Engineer: The target is a DUF2969 domain-containing protein from Secundilactobacillus, and the site is a mostly helical surface with neighboring strand and loop residues.

The target sequence: MSKKNRPIEVNIEEHEDAGVTITDVLVGQTKIGEVRPVEDRFDAKLEGESTMRFKTLDEAVESLLMKYNLHHG

The starting nanobody: QVQLQESGGGLVQAGGSLRLSCAASGSISSKYQMGWYRQAPGKQRELVAVILNDLTDYADSVKGRFTISRDNAKNTVYLQMDSLRPEDTAVYYCNALDVYNTDIQYWGQGTQVTVSS

Analyst: All structures and binding outcomes here are computational estimates, and none has been measured. Numbering runs sequentially along each chain, without an antibody scheme.

Engineer: Suppose the binder's CDR3 takes Leu97 to Arg and Val99 to Ile. What happens to binding?

Analyst: Little change is predicted, so the starting design remains our reference. Either residue at 97 only grazes target Asn69. Ile99 still rests on target Leu65 but loses valine's contact with Glu62.

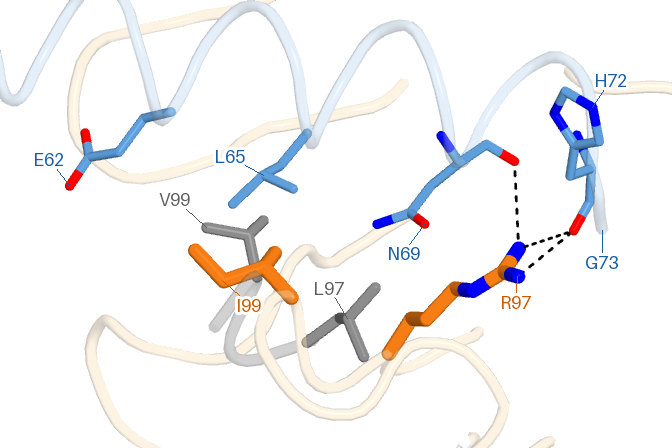
Leu97 to Arg and Val99 to Ile near target Glu62, Leu65 and Asn69, with old side chains gray, new ones orange and target residues blue. Each close-up shows one of several predicted models, with close polar atoms joined by dashes; a bond that most other predictions lack is treated as absent in the text.

Engineer: Val50 to Trp with Thr102 to Tyr: keep or toss?

Analyst: Toss; predicted binding is far worse. In the reference, Val50 in CDR2 sits against target Met66, and Thr102 in CDR3 hydrogen-bonds to the target's Ile8 backbone. The variant cannot be placed reliably, perhaps because one or both rings are too bulky.

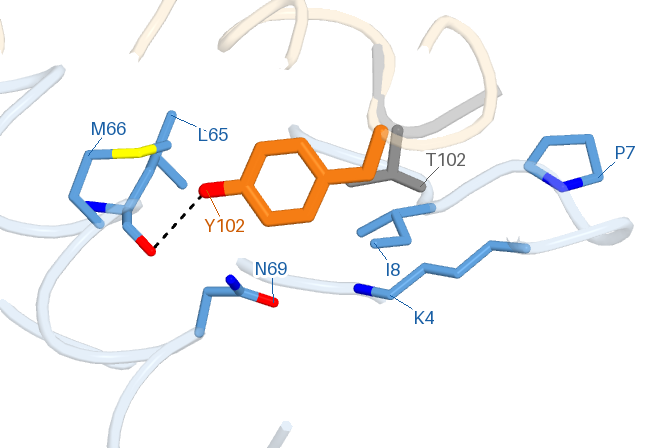
Thr102 to Tyr near target Pro7, Ile8 and Asn69.

Engineer: Do Leu55 to Arg, Leu97 to Arg and Thr102 to Gln undermine the reference?

Analyst: No, predicted binding improves greatly, making this the reference. In CDR2, Arg55 keeps target Met66 but trades Met52, Ser63 and Lys67 for a salt bridge with Glu59. Binder Arg97 now hydrogen-bonds to target Asn69 and the Gly73 backbone. Gln102 pairs backbone to backbone with target Ile8 and also bonds to Asn69, as does binder Gln33. This polar network may help, though no single change can take the credit.

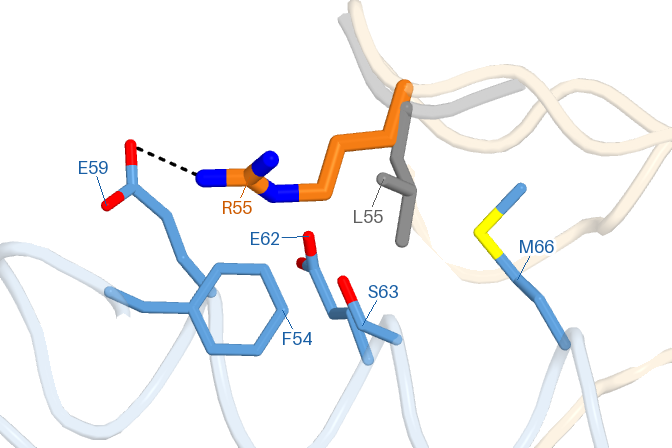
Leu55 to Arg near target Glu59 and Met66, with the old binder laid onto the new pose.

Engineer: Label Tyr58 to Ile with Gln102 to Leu: gain, loss or neutral?

Analyst: A large predicted loss. Position 58 in CDR2 gives up a faint contact with target Leu70. Leu102 keeps target Ile8 and adds Val10, Val27 and Tyr68, but cannot hydrogen-bond to Asn69, and binder Gln33 loses that bond too. Extra hydrophobic contact apparently fails to compensate.

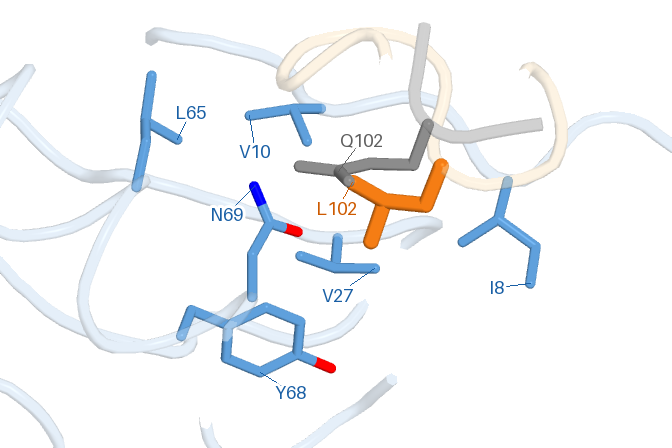
Gln102 to Leu among target Ile8, Val10, Val27, Tyr68 and Asn69.

Engineer: What would you expect from Arg97 to Thr with Val99 to Glu?

Analyst: I would expect much weaker binding, and no dependable pose emerges. Threonine may be too short for arginine's bonds to target Asn69 and Gly73, while glutamate puts a charge where valine meets the target's hydrophobic Leu65. Either could be responsible.

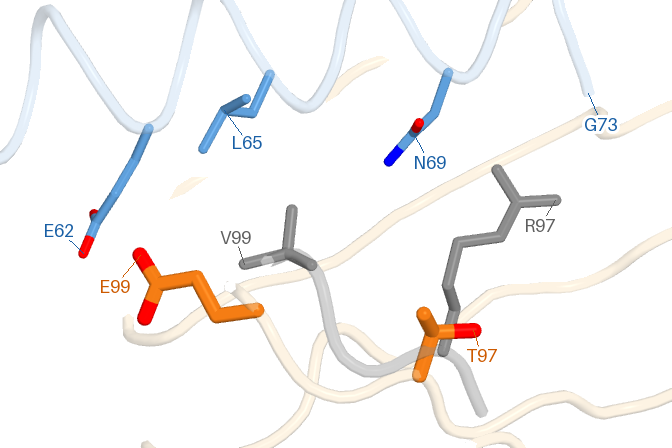
Arg97 to Thr and Val99 to Glu near target Leu65, Asn69 and Gly73.

Engineer: Suppose Val99 to Ile comes alone. What happens?

Analyst: Predicted binding improves, and this becomes the reference. Both residues lean on target Leu65, so the extra carbon may simply fill the space better. Its earlier pairing with Arg97 on the starting design brings no gain, suggesting that context matters.

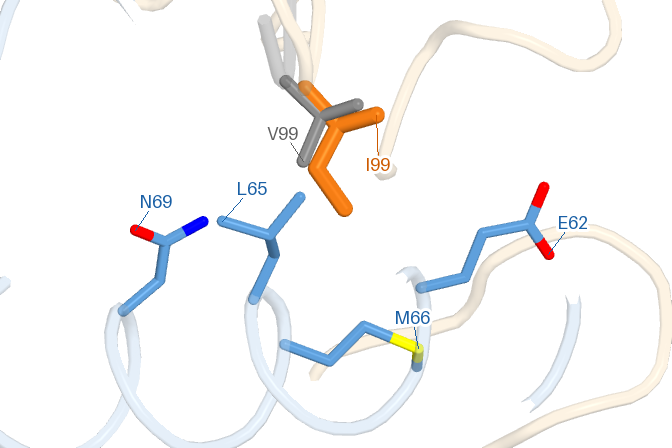
Val99 to Ile near target Leu65 and Met66.

Engineer: Arg55 to Leu with Gln102 to Arg: keep or toss?

Analyst: Toss; modelled binding worsens. Leu55 touches target Phe54, Glu62, Ser63 and Met66 but leaves Glu59. Arg102 retains the bond to target Asn69 and reaches Val27 and Tyr68, yet loses the backbone pairing with Ile8. Either loss could matter.

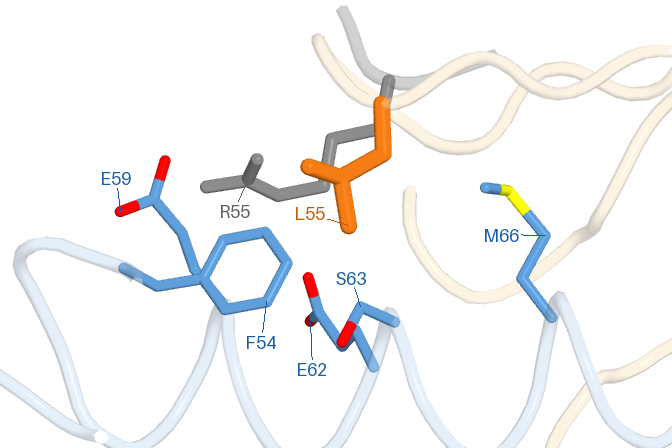
Arg55 to Leu near target Phe54, Glu59 and Met66.

Engineer: Do Asn101 to Leu and Gln105 to Asp undermine the reference?

Analyst: Yes, severely, in the prediction. The contacts don't explain it: in CDR3, position 101 goes from brushing target Ile8 to brushing Ile8 and Glu9, and 105 has no lasting contact either way.

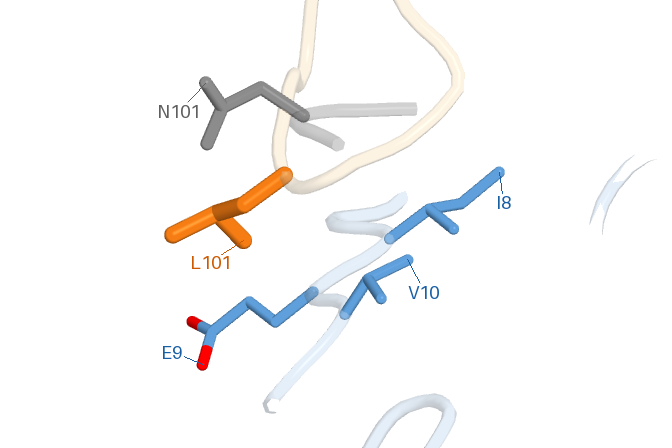
Asn101 to Leu near target Ile8, Glu9 and Val10.

Engineer: Is Asp103 to Leu a gain, a loss or neutral?

Analyst: A large computed loss. Asp103 in CDR3 skims target Arg6, Pro7 and Ile8, whereas leucine settles against Pro7. A negative charge near Arg6 may be useful, although no salt bridge appears.

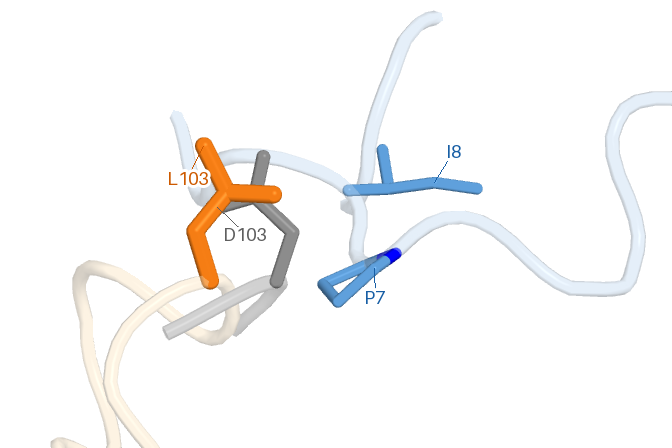
Asp103 to Leu beside target Pro7 and Ile8.

Engineer: What should Gln102 to Thr do to binding, if anything?

Analyst: It is predicted to weaken it sharply, leaving no trustworthy pose. Glutamine links target Ile8 and Asn69, a span threonine is probably too short for. The starting design accommodates threonine, so the present arrangement seems to depend more on that link.

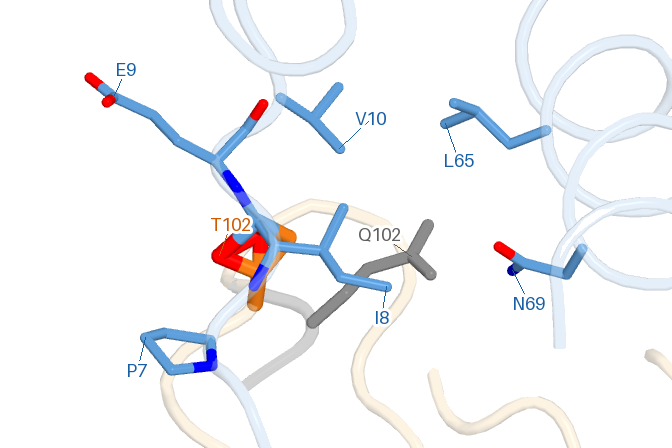
Gln102 to Thr near target Ile8 and Asn69.

Engineer: Suppose Ala59 to Phe is introduced. What follows?

Analyst: Predicted binding hardly moves, and the reference stays. Small or large, this CDR2 side chain only brushes target Leu70.

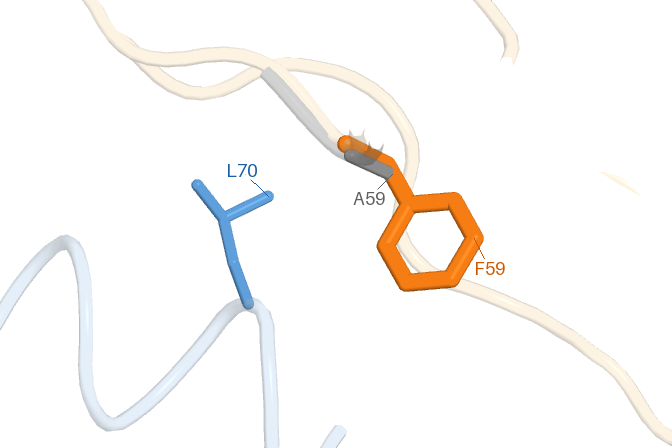
Ala59 to Phe beside target Leu70.

Engineer: Tyr32 to Thr with Arg55 to Met: keep or toss?

Analyst: Keep; predicted binding improves, and this is now the reference. Met55 gives up the salt bridge but still lies against target Glu59 and Met66, and adds Phe54. Binder Ile99 gains target Met66, and binder Tyr100 hydrogen-bonds to target Glu62. Reach may matter more than charge at 55, though position 32 in CDR1, without steady contact before or after, could contribute indirectly.

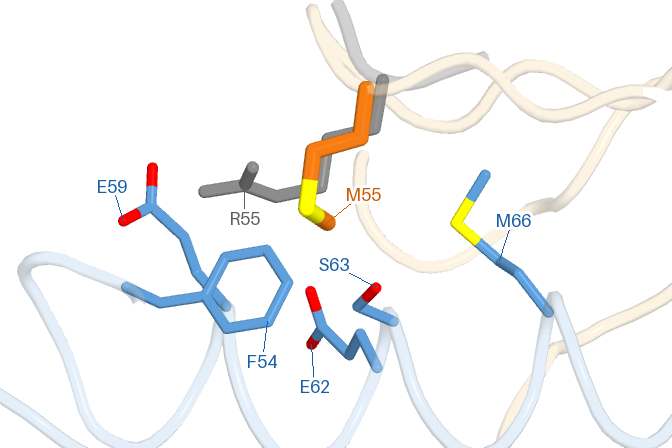
Arg55 to Met near target Phe54, Glu59 and Met66.

Engineer: Does Leu52 to Phe undermine the reference?

Analyst: Yes, modelled binding falls steeply. This CDR2 position still meets target Glu62 and Met66, but binder Met55 shifts from target Phe54 and Glu59 to Glu62 and Ser63, and framework Leu47 loses target Asn69. The larger side chain seems to disturb the surrounding fit.

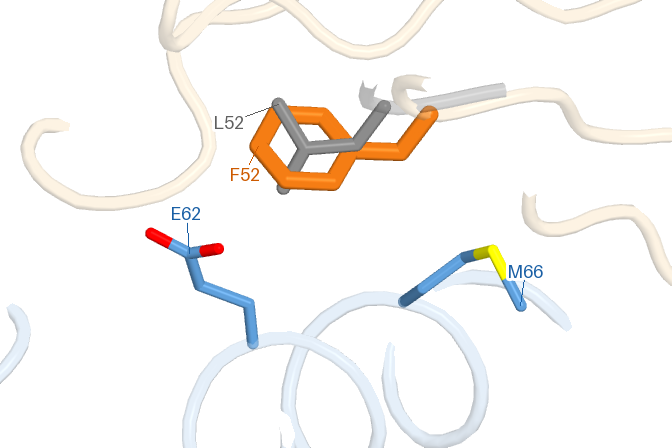
Leu52 to Phe beside target Glu62 and Met66.

Engineer: How would you label Arg97 to Pro: gain, loss or neutral?

Analyst: A large predicted loss, with no reliable placement of the binder. In this reference Arg97 only grazes target Asn69 and Gly73, so lost contacts explain little. Proline restricts the backbone and may distort the base of CDR3.

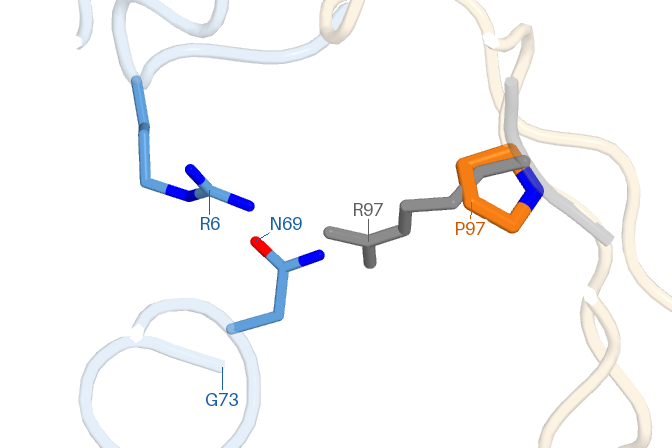
Arg97 to Pro near target Arg6, Asn69 and Gly73, with the variant laid onto the earlier design's pose.

Engineer: What would you expect from Leu52 to Phe combined with Tyr58 to Gln?

Analyst: I would expect weaker binding, though the drop is milder than with Phe52 alone. Phe52 keeps target Glu62 and Met66, position 58 still grazes target Leu70, and binder Met55 adds target Glu62 without losing its partners. Gln58 may soften the disturbance, but its own contacts don't show how.

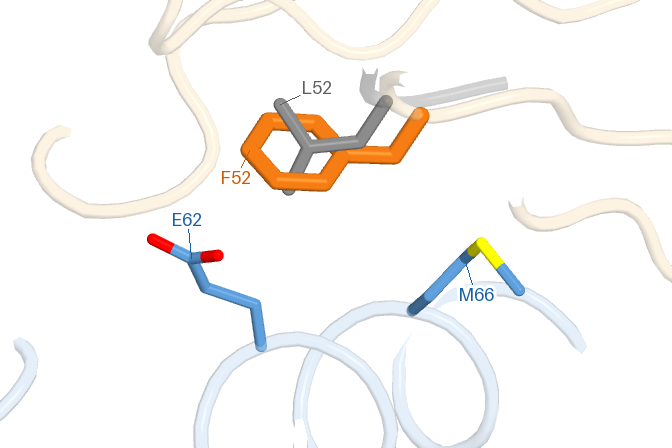
Leu52 to Phe near target Glu62 and Met66.

Engineer: Suppose the binder takes Asp57 to Gln. What happens?

Analyst: Predicted binding stays about level, so the reference is unchanged. Asp57 in CDR2 forms a salt bridge with target Lys67 and rests on Leu70. Glutamine instead hydrogen-bonds to target Ser63 and the backbones of Ser63 and Lys67, while lying against Met66 and Lys67. The exchange appears roughly even.

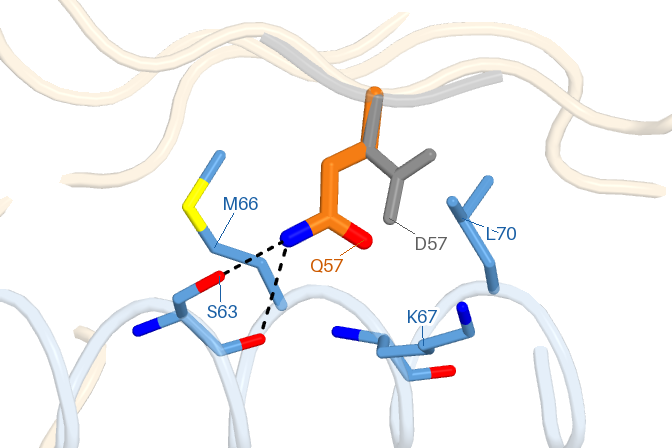
Asp57 to Gln near target Ser63, Met66, Lys67 and Leu70.

Engineer: Which design comes out best overall?

Analyst: The one that differs from the start by Tyr32 to Thr, Leu55 to Met, Leu97 to Arg, Val99 to Ile and Thr102 to Gln. It is predicted to bind far better than the starting nanobody, and its interface is modelled with confidence.

Its sequence: QVQLQESGGGLVQAGGSLRLSCAASGSISSKTQMGWYRQAPGKQRELVAVILNDMTDYADSVKGRFTISRDNAKNTVYLQMDSLRPEDTAVYYCNARDIYNQDIQYWGQGTQVTVSS

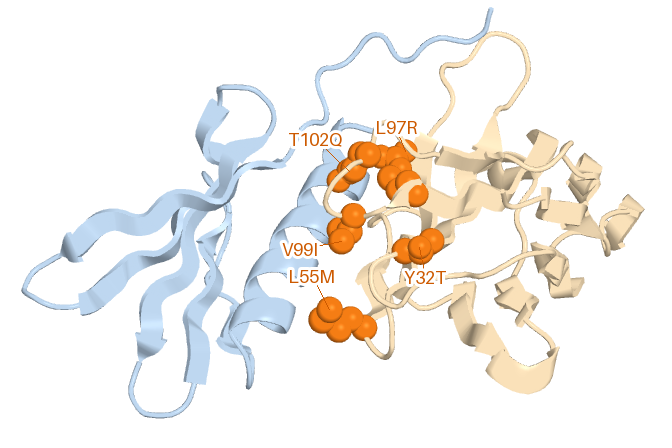
The whole final complex, with the target pale blue, the binder pale orange and side chains that differ from the start as orange spheres.

Engineer: What does this target want from a binder?

Analyst: The predictions favor moderately sized hydrophobic side chains over target Leu65, Met66 and Leu70, supplied by binder Leu47, Val50, Leu52 and Ile99. Binder position 55 seems to suit a long, flexible residue that reaches target Glu59.

Polar contacts surround that patch. Binder Gln102 links target Ile8 and Asn69, and binder Gln33 also bonds to Asn69, with Arg97 close by. Binder Lys31 pairs with target Asp58 and Glu62, while binder Tyr100 covers target Val61 and Leu65 and bonds to Glu62. Binder position 57 can meet target Lys67 with either aspartate or glutamine.

In the binder, the predictions disfavor phenylalanine at 52, proline at 97, threonine at 102 and leucine at 103. Tryptophan at 50, glutamate at 99 and leucine at 101 or 102 also look risky, though each appears only alongside another change.